User: The target is a globin, and the binder is a nanobody.

Target sequence: MEREEAVMLLKCHAFSYDDLSHPKMENGFIGSLRPFRGQLIEENFHELMEILRVLAPELARPSLDREVMACLWGITHMARAWAVEPEGMLRSNNLISDEQVALMEQWLNLLSYAIMVLIEGGGEQEAFWEYHQYVQEEKG

Starting nanobody: QLQLVESGGGLVQAGGSMRLSCAASGSLPDTEDGWHRQAPGKQRELVAAIKDDKTEYDDSVKGRFTISRDNTKNTVYLQMNSLKVEDTAVYYCARHALRDLPADYWGQGTQVTVSS

Here is the predicted structure of the unmutated complex.
């Protein structure tokens, strides 16, 4: 995956890409939550983690792309606000199960941890270690 | 503050038709609008959605239900034909802002009961 494609997909997952007709706008990480169609799309989470790996070198630099950071912040903030917080729209309107809430929180914890480690200069091995354990457990 | 008010629910015999309306008390910029339903003991589920001229339907209602919007009346409709007992639920309208802050608006619901 090239950087240009990764940034475009990141914008789609953040529901911030300017072409509303792109399939990943409606079916991406944020777009699939509003309206919620009853399923969390785990492939979207794995794609976000791969996008983050592609962007990892630039996230370790002192000068960060504002648009990339806005997408990463928007994804983590809005998904938690809607699907994890008790007063969030998916929970308060009985659209999401307790099992799905727990899964989304787990995904957001893995994503936000990886982002934090990368921008602090901690490196990819540390940033993705918990995610790799999650993937191994998913296979088990 | 924006409010959504559903109307048109009630009792209908199986095979019958009913039209639900969802009026908004104010205007929102660009939104995706939809109808959800919640049967007793079940989670609320999406029934139909409309954004601009594009519509989406749950498989269980395709061909029987039609969502439409009248922008001059700031109202969204759900036409329900060939109603089944399984369609019995509280129906909620929702509007989802596409570009502004993450504001979701929900109606309080209207009961639809389909008798055999």
């Amino acid at each position: 995956m090239e950087r240009e494609e990764a940034v475009m997909l990141l914008k789609c997952h953040a529901f911030s890409y300017d072409d509303l007709s792109h399939p990943k706008m409606e079916n991406g990480f944020i777009g699939s939550l509003r309206p919620f169609r009853g399923q969390l799309i785990e492939e979207n989470f794995h794609e976000l983690m791969e996008i983050l790996r592609v962007l990892a070198p630039e996230l370790a630099r002192p000068s960060l792309d504002r648009e990339v950071m806005a997408c990463l912040w928007g994804i983590t903030h809005m998904a938690r606000a809607w699907a994890v917080e008790p007063e969030g729209m998916l929970r308060s309107n009985n659209l999401i199960s307790d099992e799905q809430v727990a899964l989304m929180e787990q995904w957001l914890n893995l994503l936000s941890y990886a982002i934090m480690v990368l921008i602090e200069g901690g490196g990819e091995q540390e940033a993705f270690w918990e995610y790799h354990q999650y993937v191994q457990e998913e296979k088990g | 503050q924006l409010q959504l008010v559903e109307s048109g629910g009630g009792l209908v015999q199986a095979g019958g038709s009913m039209r639900l309306s969802c009026a908004a008390s104010g205007s929102l910029p660009d939104t995706e609008d939809g109808w959800h339903r919640q049967a007793p003991g079940k989670q609320r589920e999406l029934v139909a959605a409309i954004k601009d001229d594009k519509t989406e339907y749950d498989d269980s209602v395709k061909g029987r239900f039609t969502i439409s919007r009248d922008n001059t009346k700031n109202t969204v409709y759900l036409q329900m034909n060939s109603l089944k007992v399984e369609d019995t639920a509280v129906y909620y309208c929702a509007r989802h802002a596409l570009r502004d802050l993450p504001a979701d608006y929900w109606g309080q619901g209207t009961q639809v009961t389909v008798s055999s």

Reply: All structures and binding effects discussed here are predicted by computation rather than measured in a laboratory.

User: Numbering each chain sequentially, what does Ala97Leu/Asp104Thr in the binder's CDR3 do?

Reply: It is predicted to be very harmful. Originally, Ala97 makes a backbone hydrogen bond to target Arg34, and Asp104 rests against target Arg34 and Met89. The candidate has no reliable docked position, and neither substitution can be blamed individually. The starting design remains the template.

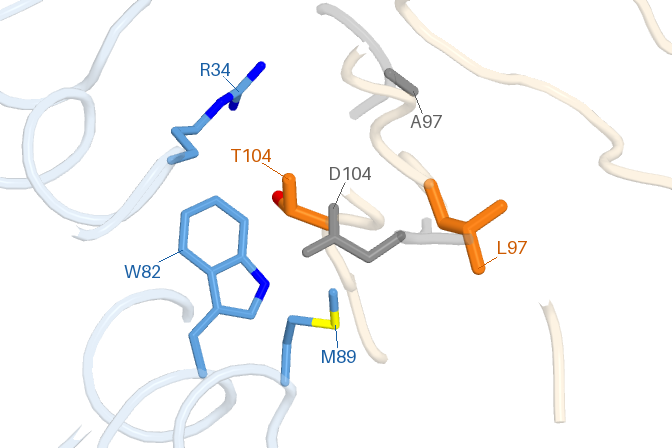
Ala97Leu/Asp104Thr, with old side chains gray, new ones orange, and target Arg34, Trp82 and Met89 blue. These views use one predicted model apiece and draw its polar contacts as dashes; the discussion ignores those that don't recur across predictions.

User: What about Ala97Gln/Arg99Val, in the same loop?

Reply: This ranks lower than the template, which stays. It alters both the alanine bonded to target Arg34 and an arginine that only grazes target Leu20. The modelled complex is too uncertain to explain the decline.

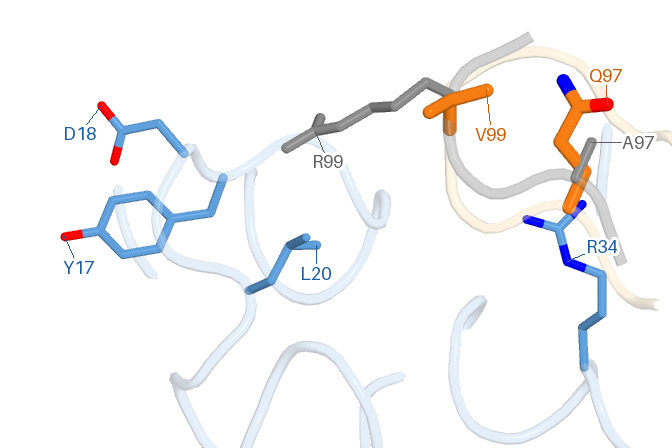
Ala97Gln/Arg99Val beside target Asp18, Leu20 and Arg34.

User: And His96Phe, also in CDR3?

Reply: It is predicted to improve binding greatly, and this candidate becomes the template. Histidine lies against target Arg34 alone, whereas phenylalanine also reaches target Pro35 and Met89. A larger, nonpolar ring probably covers this largely hydrophobic patch better.

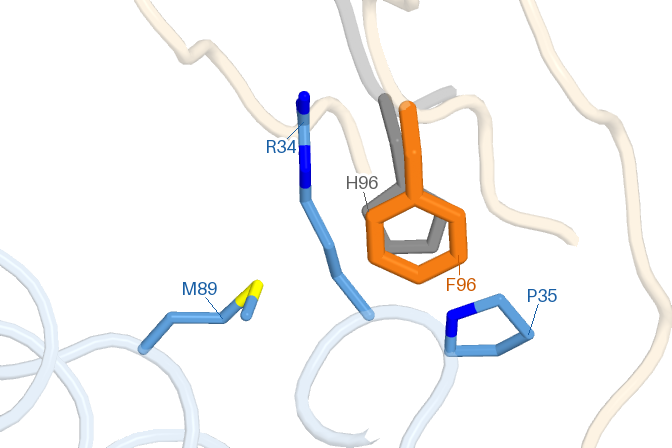
His96Phe with target Arg34, Pro35 and Met89.

User: With Phe96 in place, how does Asp104Thr fare alone?

Reply: It ranks far lower and is dropped. Aspartate contacts target Met89, but with threonine the binder cannot be placed convincingly. The lost charge or the branched shape may be responsible.

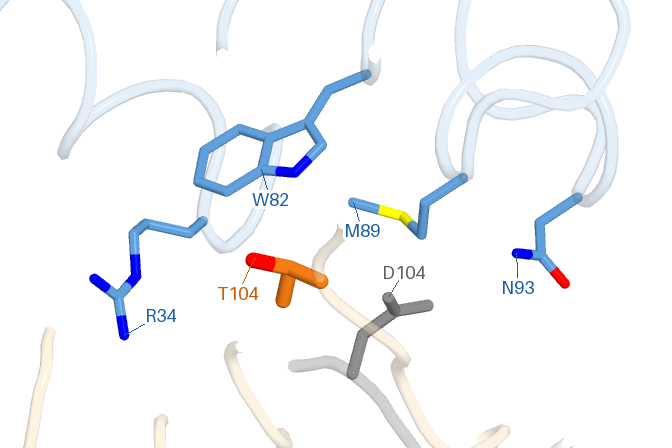
Asp104Thr near target Arg34, Trp82, Met89 and Asn93.

User: What happens with Phe96Tyr?

Reply: It is predicted to be helpful, so Tyr96 joins the template. The ring still meets target Arg34, Pro35 and Met89. Elsewhere, binder Glu32 gains a salt bridge to target Arg37 and binder Ala103 a backbone hydrogen bond to target Arg34, while binder Leu98 eases off target Phe15. The added hydroxyl has no evident target partner, so the benefit may come from a small shift in seating.

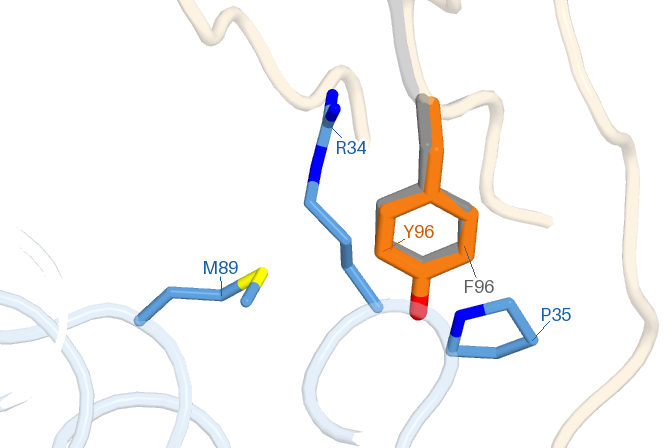
Phe96Tyr against target Arg34, Pro35 and Met89.

User: How does Ala97Trp/Pro102Ile in CDR3 compare?

Reply: It is predicted to impair binding and is not kept. Trp97 retains the backbone bond to target Arg34. Pro102 sits against target Met78 and Trp82, whereas isoleucine merely brushes target Arg34. Binder Asp100 and Leu101 gain backbone hydrogen bonds, but the salt bridges from binder Glu32 to target Arg37 and binder Lys51 to target Glu26 disappear. The losses seem to outweigh the gains.

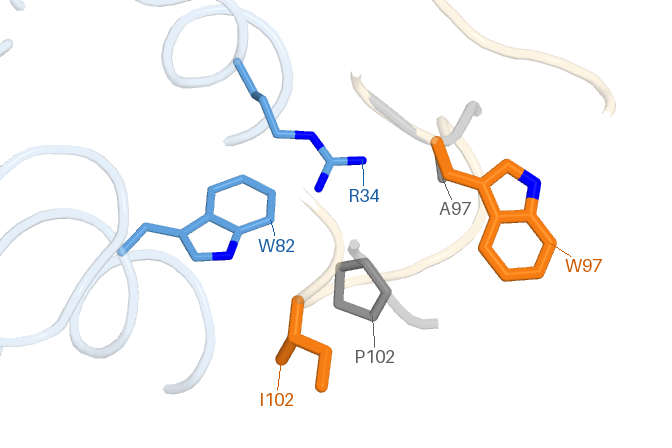
Ala97Trp/Pro102Ile with target Arg34 and Trp82, the old binder superimposed on the new pose.

User: What if Glu56Asn/Pro102Leu changes CDR2 and CDR3 together?

Reply: The pair is predicted to be tolerated, ranking about level, so the template stands. Asn56 gives up a salt bridge to target Arg37 but removes a negative charge near target Glu26, effects that may offset each other. Leu102 keeps contact with target Met78, while binder Leu101 takes over target Trp82. Binder Asp100 gains a backbone bond to target Arg34, and binder Lys51 loses its salt bridge.

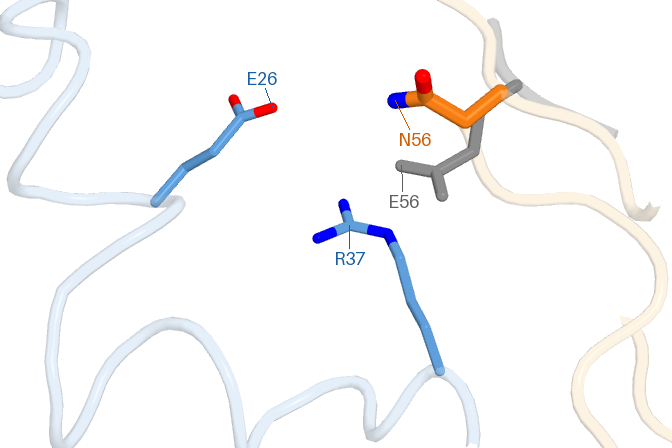
Glu56Asn beside target Glu26 and Arg37.

User: And Tyr96Arg?

Reply: It is predicted to be severely damaging, and Tyr96 stays. No credible complex emerges once the ring over target Arg34, Pro35 and Met89 is gone. Arginine presumably fits that patch poorly and brings a positive charge close to the target's own arginine.

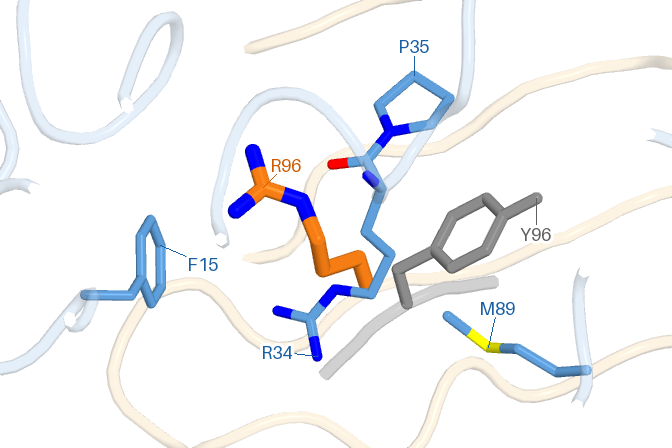
Tyr96Arg with target Phe15, Arg34, Pro35 and Met89.

User: What does Lys51Arg do in CDR2?

Reply: It is predicted to be harmless, with no clear gain, so the template is unchanged. Lysine's salt bridge to target Glu26 gives way to a hydrogen bond with the backbone of target Leu20, and binder Leu98 settles against target Phe15. This looks like an even trade.

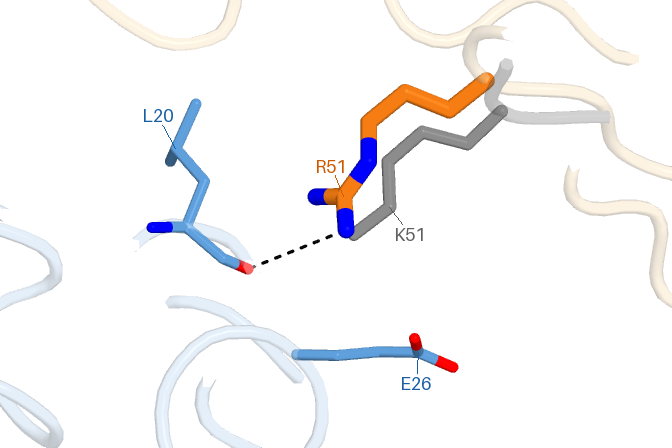
Lys51Arg near target Leu20 and Glu26.

User: How about Asp104Tyr in CDR3?

Reply: That candidate ranks far lower and is set aside. A bulky neutral ring replaces the small acid next to target Met89, leaving no dependable binding geometry. Together with the threonine result, this suggests that size, charge or both matter here.

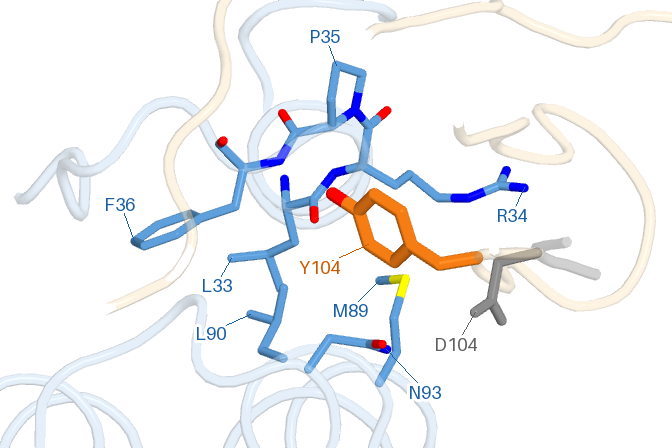
Asp104Tyr overlaid on the earlier design's pose, with target Arg34, Pro35, Met89 and Asn93.

User: What comes of Glu56Asp/Asp104Glu?

Reply: It is predicted to be very harmful, despite preserving both charges, and is discarded. Asp56 keeps the salt bridge to target Arg37 but no longer packs against it. Glu104 still touches target Met89 and adds a hydrogen bond to target Asn93. However, binder Lys51 loses its salt bridge, and binder Ala103 its bond to target Arg34. Side-chain length apparently matters at one or both positions.

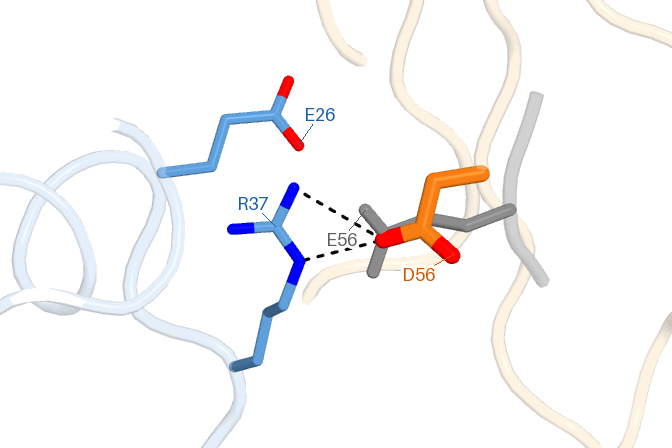
Glu56Asp with target Glu26 and Arg37.

User: And the charge reversal Glu32Arg in CDR1?

Reply: It ranks lower, so Glu32 remains. Both residues contact target Pro35. Arginine pairs with target Glu26 and bonds to the backbone of target Arg34, but faces a like charge in target Arg37, glutamate's former partner. Binder Lys51 also loses its bridge to target Glu26, so the new pairing may simply displace an existing one.

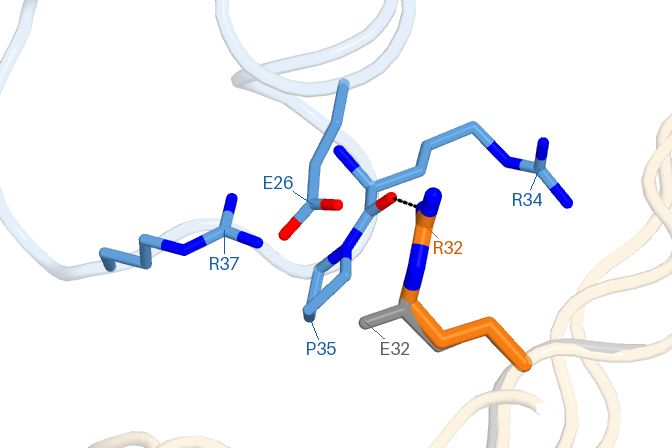
Glu32Arg among target Glu26, Arg34, Pro35 and Arg37.

User: What is the effect of Leu98Tyr/Pro102Lys in CDR3?

Reply: It is predicted to impair binding sharply, and the template holds. Tyr98 leans on target Phe15 and Arg34, where leucine makes only glancing contacts. Lys102, however, abandons target Met78 and Trp82 without finding a stable partner. Binder Tyr96 also loses target Met89, and binder Arg99 loses target Leu20. A charge at that hydrophobic site is a plausible cause, though it is not tested alone.

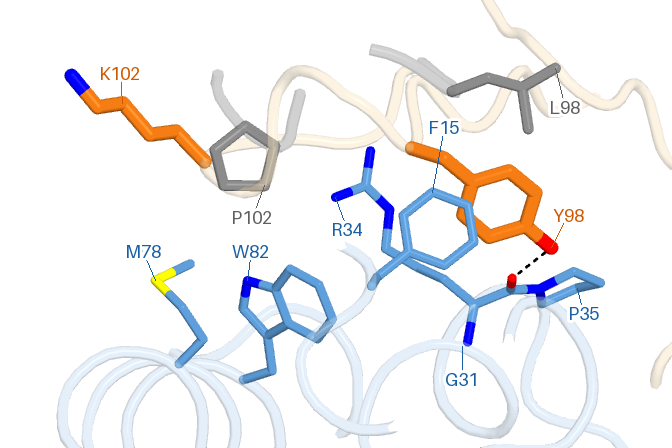
Leu98Tyr/Pro102Lys with target Phe15, Arg34, Met78 and Trp82.

User: How does Ala97Trp/Leu98Val fare?

Reply: It ranks far lower and is not carried forward. In the template, Ala97 bonds to target Arg34, and Leu98 skims target Phe15 and Leu20. The candidate's placement is too doubtful to show what replaces those contacts.

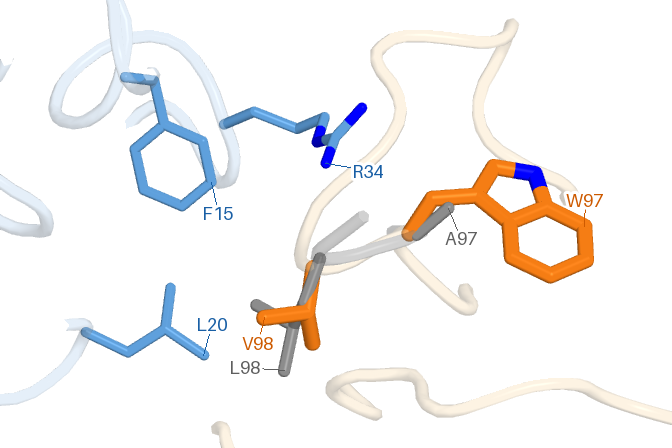
Ala97Trp/Leu98Val near target Phe15, Leu20 and Arg34.

User: And Lys51Arg/Pro102Leu?

Reply: This pair is predicted to be advantageous and enters the template. Arg51 again swaps target Glu26 for the backbone of target Leu20. Leu102 contacts only target Met78, but binder Leu101 now nestles against target Met78 and Trp82. Binder Asp100 gains a backbone bond to target Arg34, while binder Lys42 loses one to target Asn94. Since Lys51Arg alone is neutral, Leu102 appears to help in this background, perhaps by rearranging CDR3, although it brings no net gain alongside Glu56Asn.

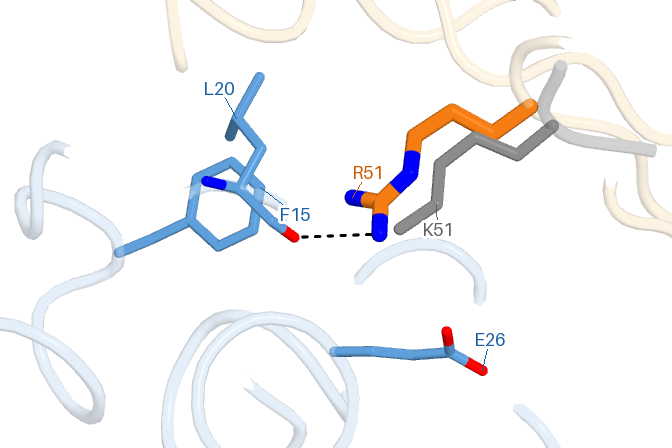
Lys51Arg with target Phe15, Leu20 and Glu26.

User: Which design ranks highest overall?

Reply: The one carrying Lys51Arg/His96Tyr/Pro102Leu, which ranks far higher than the start.

Final nanobody: QLQLVESGGGLVQAGGSMRLSCAASGSLPDTEDGWHRQAPGKQRELVAAIRDDKTEYDDSVKGRFTISRDNTKNTVYLQMNSLKVEDTAVYYCARYALRDLLADYWGQGTQVTVSS

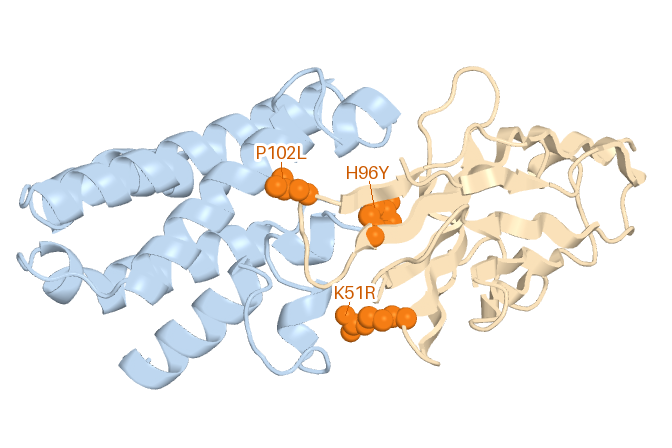
The final complex, with the target pale blue, the binder pale orange, and the side chains from Lys51Arg/His96Tyr/Pro102Leu as orange spheres.

User: What does this target want from a binder?

Reply: The predictions favor a CDR3 built around target Arg34, with backbone hydrogen bonds from binder residues 97, 100 and 103. They prefer an aromatic ring at binder position 96, tyrosine over phenylalanine, and aspartate at 104, which forms a salt bridge with target Arg34 in the final model. Leucines at binder positions 101 and 102 suit the hydrophobic patch of target Met78 and Trp82, with Arg51 accompanying them in CDR2.

Around that core, binder Glu32 and Glu56 pair with target Arg37. Framework residues Gln43, Arg44 and Trp106 meet the target stretch from Asn93 to Ser97, though no candidate varies them.

The predictions disfavor arginine at binder positions 32 and 96, and threonine or tyrosine at 104. Larger residues at 97, lysine at 102 and glutamate at 104 also warrant caution, although each appears only alongside another substitution.